# Side-chain swaps in a nanobody against Halobacillus acylphosphatase

Target, an acylphosphatase from Halobacillus: MPRKHLVFHGRVQGVGFRATAQSLAKQHSLTGWVKNKEDGTVELEAEGDDQALQSFYEEIKDGPSPFIKIETIDEQHYEDEKGHRKFKVLY

Starting binder, a 116-residue nanobody (VHH): EVQLVESGGGLVQPGRSLTLSCAASGFTISNNLMGWYRQAPGKQRELVAAILDGNTIYADSVKGRFTISRDNAKNSIYLQMNSLRPEDTALYYCAAAVLPLLKTYWGQGTQVTVSS

A model of the two together, with the target as the first chain:
Amino acid sequence: MPRKHLVFHGRVQGVGFRATAQSLAKQHSLTGWVKNKEDGTVELEAEGDDQALQSFYEEIKDGPSPFIKIETIDEQHYEDEKGHRKFKVLY
Amino acid sequence: EVQLVESGGGLVQPGRSLTLSCAASGFTISNNLMGWYRQAPGKQRELVAAILDGNTIYADSVKGRFTISRDNAKNSIYLQMNSLRPEDTALYYCAAAVLPLLKTYWGQGTQVTVSS
Repeated sequence: MPRKHLVFHGRVQGVGFRATAQSLAKQHSLTGWVKNKEDGTVELEAEGDDQALQSFYEEIKDGPSPFIKIETIDEQHYEDEKGHRKFKVLY
Repeated sequence: EVQLVESGGGLVQPGRSLTLSCAASGFTISNNLMGWYRQAPGKQRELVAAILDGNTIYADSVKGRFTISRDNAKNSIYLQMNSLRPEDTALYYCAAAVLPLLKTYWGQGTQVTVSS
């Protein structure tokens, strides 16, 4: 199962981004995690079907709400999985 | 049905203060993202302030002058606007993004005009 690792820059903390990312990931049957970093970014990892990962990425990249403003995304794509069982919000 | 109703706009002189109110109905504001946007003529709508779970965010142009707050008992949010400038002239919108998918609702707006 493919895996994506993403770091979101911009107005991404304090705006409901992690809860939204978790819900969108679950809608696409993806597993992984999302967390706030101390530098103000949001880090996310998702595993699942390649089409589901792409659909999730496009949906989240477009900004799920006017309160979220994504300026840049650092993206890495992997063919191997880590075996995540759920999509969790980490602290 | 979700409704957001703004009030408190008006014509004020530079340096003066106003308080905007937004009463929400059809959902509980607790644990949802609430905020204020504004739109000046010919400009895009911009975020002024937002509040979620005790965390607040302000646009740089209003930091130190504007304060967002909420009263869960009245299901309302407020925007205290101090030291108003002509550049703050805009239609001010209350906005809600309902978690977890952030479906967004808008009020009809209240006009704030800052002029001598």

The site spans the target's strand residue R11, its G14–G16 loop, the helix face from A19 to Q27 and the P64–F67 loop. The binder's framework and all three CDRs gather around target F67, while CDR2 also meets the G14–G16 loop and CDR3 lies along the helix. Numbering is sequential along each chain and follows no antibody scheme.

All structures and outcomes here are model predictions, not experimental results. Each variant makes one swap in the running best, initially the starting binder, and is compared with it.

## A97F

If the binder takes on A97F in CDR3, its engagement with the target will likely be about the same. The alanine touches only target F67, whereas the phenylalanine also reaches T20, P64 and S65. However, binder P100 loses its hydrogen bonding to target T20, and binder Y37 its bond to the target F67 backbone. These losses may offset the added packing. The starting binder remains the running best.

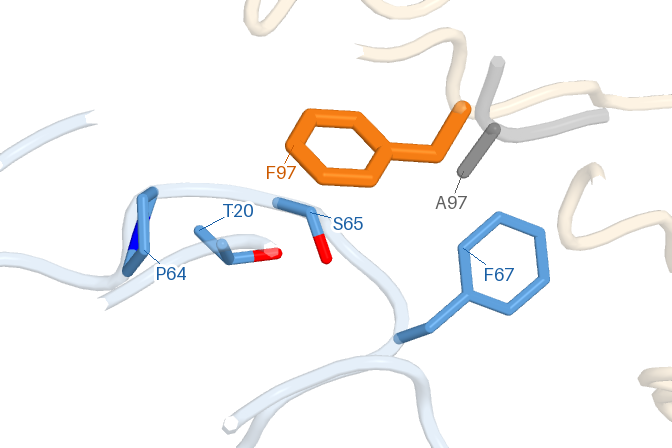
A97F beside target T20, P64, S65 and F67, with the old side chain gray, the new one orange and target residues blue. The close-ups each come from a single predicted structure, whose polar contacts are dashed; the text follows the consensus of the predictions, so the two can differ.

## L33F

The L33F swap in CDR1 is predicted to reduce affinity sharply. The leucine rests against target V15 and F67, but the variant has no reliable bound arrangement, so its contacts cannot be read. A rigid ring may be too bulky for the space between these two target loops. The swap is dropped.

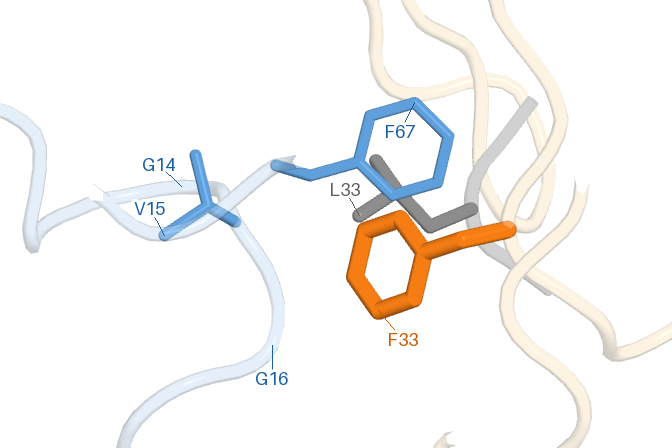
L33F with target G14, V15, G16 and F67.

## L33V

Carrying L33V, the binder is expected to attach more firmly. Valine keeps the leucine's contacts with target V15 and F67. Elsewhere, binder L52 gains target G14 and binder L102 gains target P64, although some hydrogen bonding from binder Y37 and P100 is lost. The shorter hydrophobic side chain may let its neighbours settle more comfortably. This variant becomes the running best.

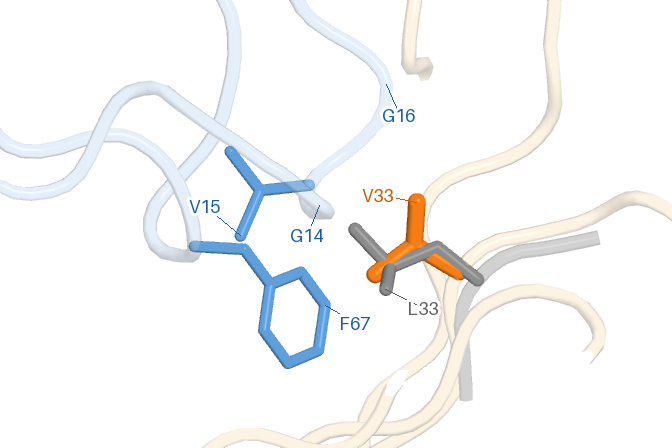
L33V with target G14, V15, G16 and F67.

## L52I

Following L52I in CDR2, the target is predicted to be bound worse than by the running best. Leucine covers target G14 and V15, while isoleucine meets only G14, and binder L99 also parts from target G16. The two side chains are isomers, which points to shape: branching next to the backbone may limit reach along this loop. Leucine stays.

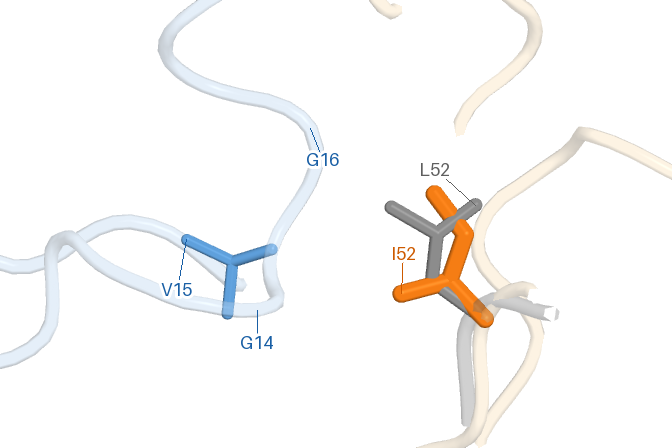
L52I with target G14, V15 and G16.

## I57E

If the binder takes on I57E in CDR2, its engagement will likely be impaired. Isoleucine lies against target R11, whereas glutamate only grazes target Q13. An acid could in principle pair with the arginine, but no salt bridge appears. The swap seems to give up nonpolar packing without compensation, and it is not kept.

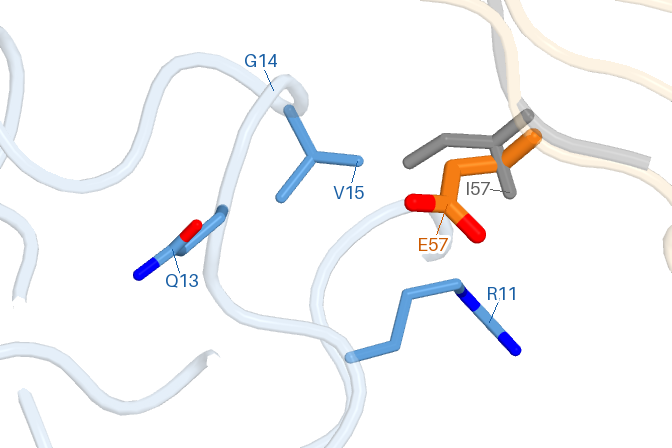
I57E with target R11, Q13, G14 and V15.

## A97F alongside V33

The A97F swap, now made in the binder carrying V33, enhances predicted affinity. The ring again extends the alanine's contact with target F67 to T20, P64 and S65. Binder N55 gains target G14, binder L102 gains target S23, and binder L99 moves from target G16 to A19, while binder Y37 and A95 ease away from target F67.

Some of the hydrogen bonding that this swap cost earlier is already absent after L33V, so the ring may now add packing at a lower price. A swap's value can thus depend on the rest of the binder. The running best now carries V33 and F97.

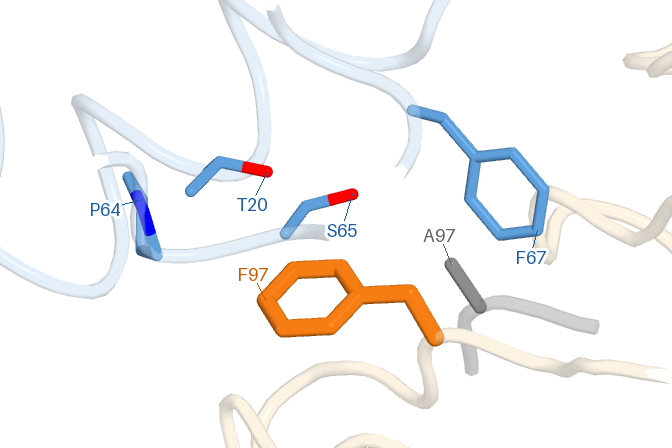
A97F with target T20, P64, S65 and F67.

## N55T

Carrying N55T in CDR2, the binder is expected to attach with about equal firmness. Both small polar side chains sit against target G14. Binder Y37 regains packing with target F67 as binder L52 loses target V15, apparently an even exchange. The running best keeps N55.

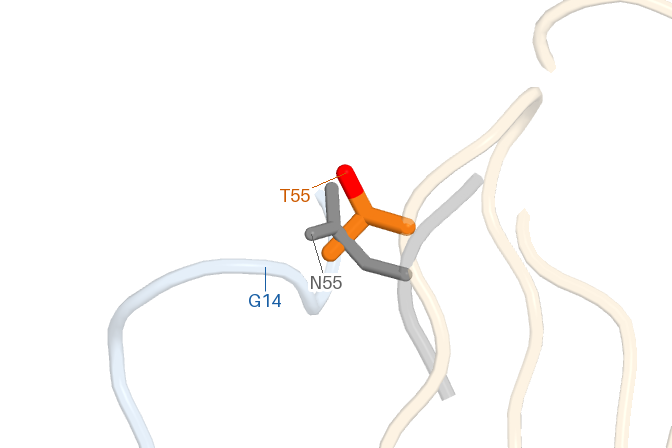
N55T with target G14.

## K103R

Following K103R in CDR3, the target is predicted to be bound about as well as by the running best. Neither lysine nor arginine makes a lasting contact with the target, and the positive charge is conserved, so the interface probably has little to respond to. The swap is not carried forward.

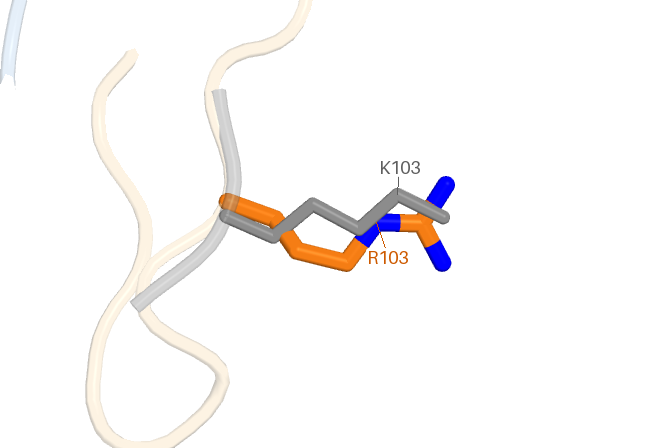
K103R, with no target residue near enough to be drawn.

## L52F

If the binder takes on L52F in CDR2, its engagement will likely be enhanced. The leucine's contact with target V15 gives way to a ring contact with target G16, and binder V33 also lets go of V15. Glycine leaves its backbone exposed, and a long, flat aromatic side chain may cover that surface better than leucine or isoleucine can. F52 joins V33 and F97 in the running best.

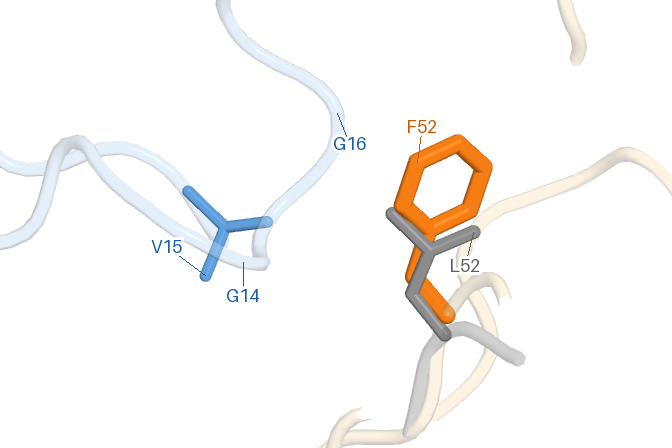
L52F with target G14, V15 and G16.

## G35V

The G35V swap in CDR1 greatly reduces predicted affinity. The glycine only brushes target F67, and with valine the complex cannot be modelled with confidence. The likely value of glycine is the room it leaves for the target's ring, which a branched side chain would crowd. G35 is retained.

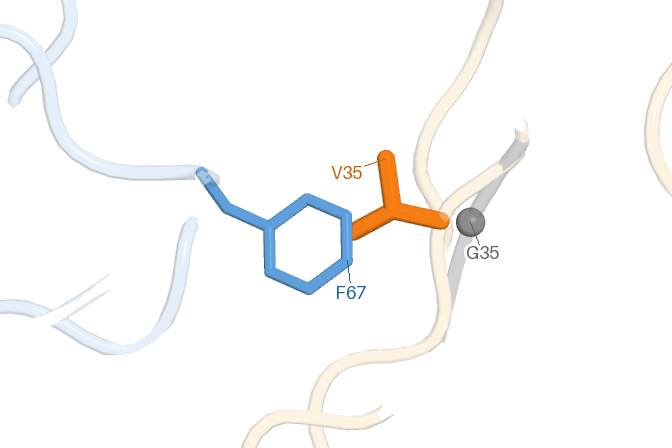
G35V with target F67, the variant overlaid on the earlier design's pose.

## F97Q

Carrying F97Q in CDR3, the binder is expected to attach less firmly. Glutamine keeps contact with target S65 and F67 and hydrogen-bonds to the P64 backbone, but lacks the ring's packing against T20 and P64. The backbone of binder P100 also gains a bond to target S23. These polar gains apparently do not replace a broad aromatic surface, and F97 stays.

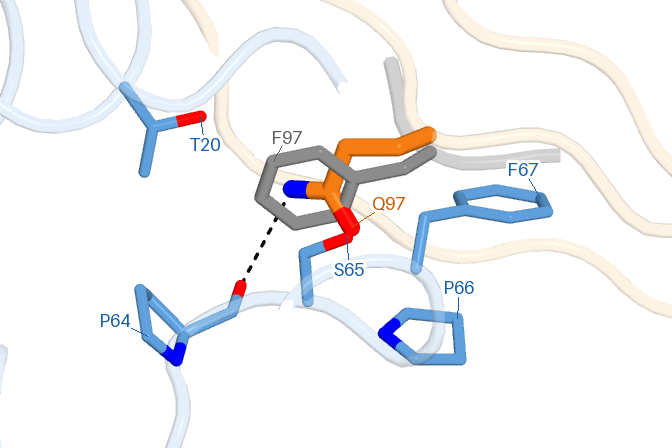
F97Q with target T20, P64, S65, P66 and F67.

## V33Y

Following V33Y in CDR1, the target is predicted to be bound far worse than by the running best. Valine touches only target F67, and tyrosine adds V15 and G16. Yet binder F52 loses target G16, and binder N55 loses target G14. The large ring seems to displace CDR2 from this loop, in keeping with the poor result for phenylalanine at the same position. V33 is retained.

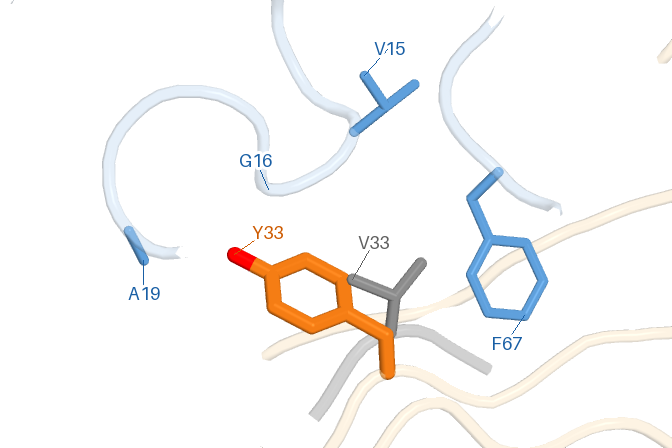
V33Y with target V15, G16, A19 and F67.

## F97N

If the binder takes on F97N, its engagement will likely be severely impaired. Asparagine still meets target S65 and F67 but gives up T20 and P64. It is shorter than glutamine and does not form that residue's bond to the target P64 backbone, which may explain the larger penalty. The running best keeps F97.

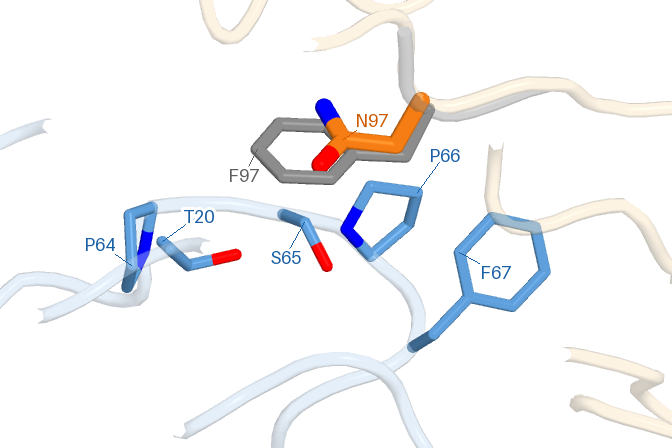
F97N with target T20, P64, S65, P66 and F67.

## L99Y

The L99Y swap in CDR3 is roughly neutral for predicted affinity. Leucine touches target A19 on the helix. Tyrosine keeps that contact, lies against target T20, and hydrogen-bonds to both T20 and the target G16 backbone. The richer contacts bring no clear benefit, perhaps because the new bonds only repay those lost with water. L99 stays.

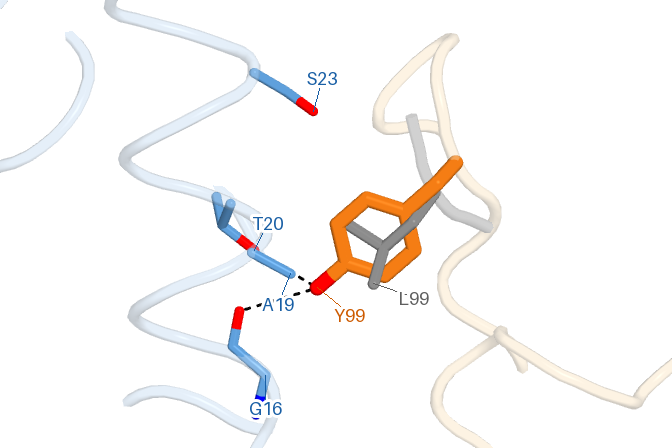
L99Y with target G16, A19, T20 and S23.

## A95Y

Carrying A95Y at the base of CDR3, the binder is expected to attach far less firmly. Alanine sits at the very edge of target F67, and the tyrosine variant finds no dependable placement on the target. Like binder G35, this position probably lines the hollow that receives F67, and a large ring would fill it. The swap is dropped.

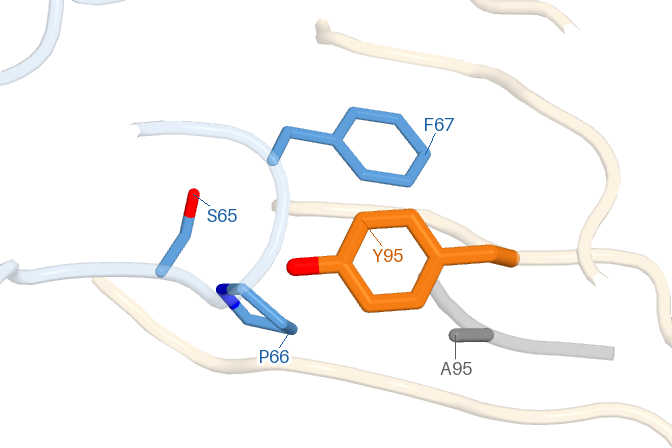
A95Y with target S65, P66 and F67.

## P100A

Following P100A in CDR3, the target is predicted to be bound about as well as by the running best. Proline only skims target S23 and Q27, and alanine makes no persistent contact. Neither those light touches nor proline's rigidity appears essential here. The running best is unchanged.

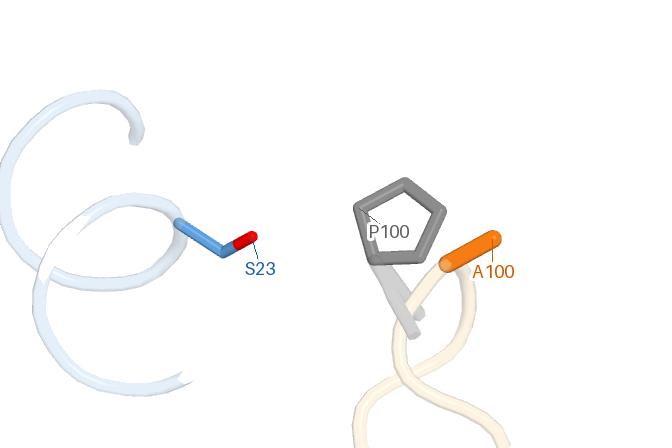
P100A with target S23.

## T104H

If the binder takes on T104H in CDR3, its engagement will likely be much impaired. Both side chains lie against target P66, and binder Y37 and A95 even gain packing with target F67, so the contacts do not explain the result. The larger imidazole may fit poorly beside the rigid proline. T104 stays.

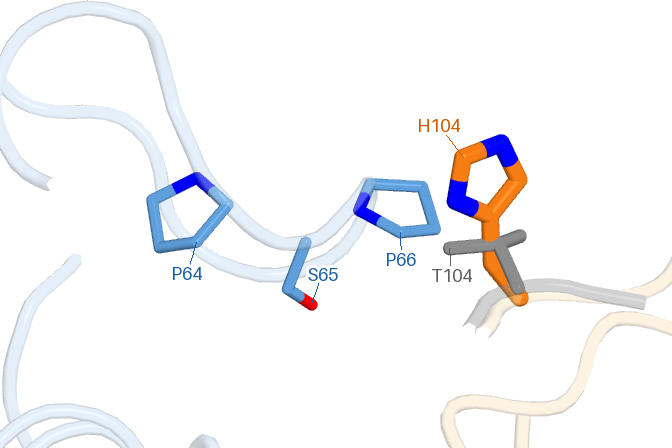
T104H with target P64, S65 and P66.

## L99D

The L99D swap in CDR3 reduces predicted affinity. Aspartate exchanges the leucine's packing against target A19 for a hydrogen bond to target S23. Leucine and tyrosine both cover A19 and fare alike, which suggests that this part of the helix prefers nonpolar surface to a short, charged group that is costly to strip of water. The swap is not kept.

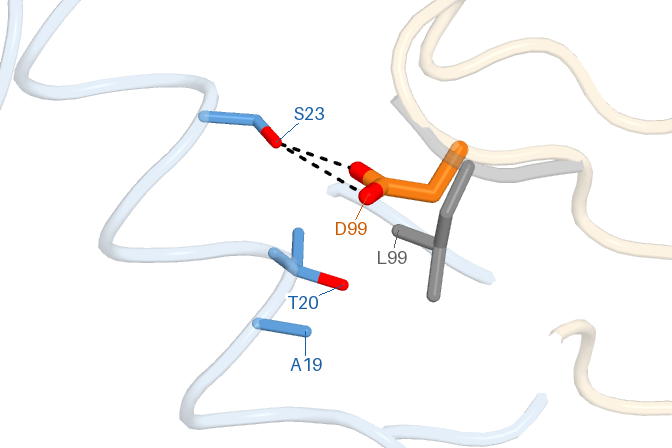
L99D with target A19, T20 and S23.

## T104I

Carrying T104I, the binder is expected to attach less firmly. Isoleucine preserves the threonine's contact with target P66, and binder Y37, F52 and P100 gain contacts elsewhere, so again the contacts offer no explanation. Taken with histidine, the result suggests that threonine's small size or its hydroxyl matters here. T104 is retained.

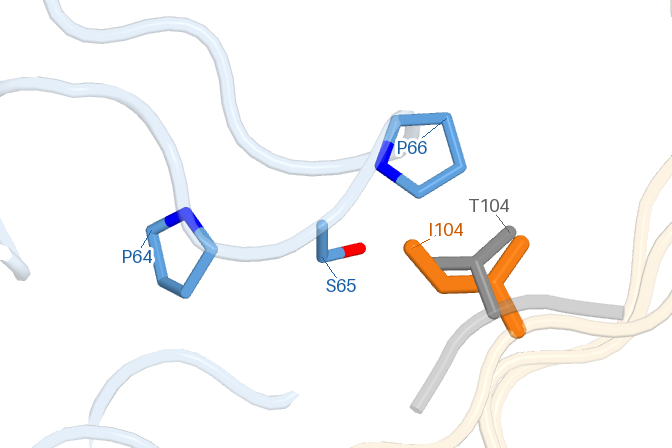
T104I with target P64, S65 and P66.

## L33V, L52F and A97F together

The overall best design carries L33V, L52F and A97F. It is predicted to bind far better than the starting binder, and its interface is modelled with confidence.

Final binder: EVQLVESGGGLVQPGRSLTLSCAASGFTISNNVMGWYRQAPGKQRELVAAIFDGNTIYADSVKGRFTISRDNAKNSIYLQMNSLRPEDTALYYCAAFVLPLLKTYWGQGTQVTVSS

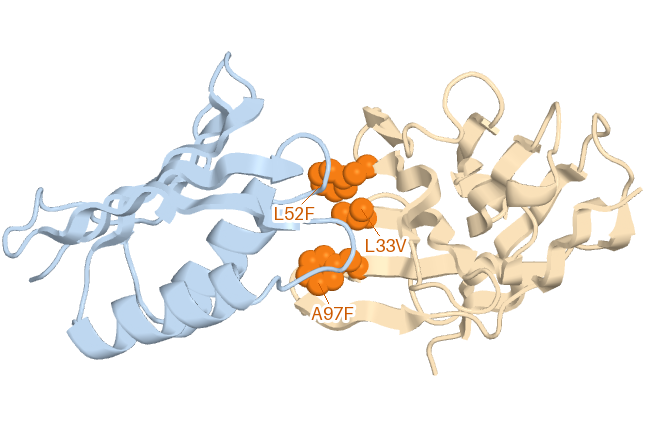
The whole final complex, with the target pale blue, the binder pale orange and the side chains changed by L33V, L52F and A97F as orange spheres.

## What this target wants from a binder

The predictions favor a hydrophobic cradle for target P66 and F67 that leaves room for the F67 ring. Binder V33, L47, A50 and F97 surround that ring, while binder Y37, T104 and W106 hold P66, with Y37 also bonding to its backbone. Within the cradle, the preferred residues are compact valine at 33, glycine at 35, alanine at 95 and threonine at 104. Binder position 97 benefits from a phenylalanine that spans this loop and target T20, a gain seen once V33 is present.

At the target's G14–G16 loop, the predictions favor phenylalanine at binder position 52, and accept asparagine or threonine at 55. Binder I57 supplies nonpolar packing against target R11 and V15. Binder L99 and L102 cover the helix, with tyrosine an equal alternative at 99, and binder positions 100 and 103 tolerate the swaps tried.

The predictions disfavor aromatic rings at binder positions 33 and 95, added bulk at 35 and 104, isoleucine at 52, amides at 97 and acids at 57 and 99. Overall, they reward well-fitted nonpolar surface more than extra contacts or hydrogen bonds alone.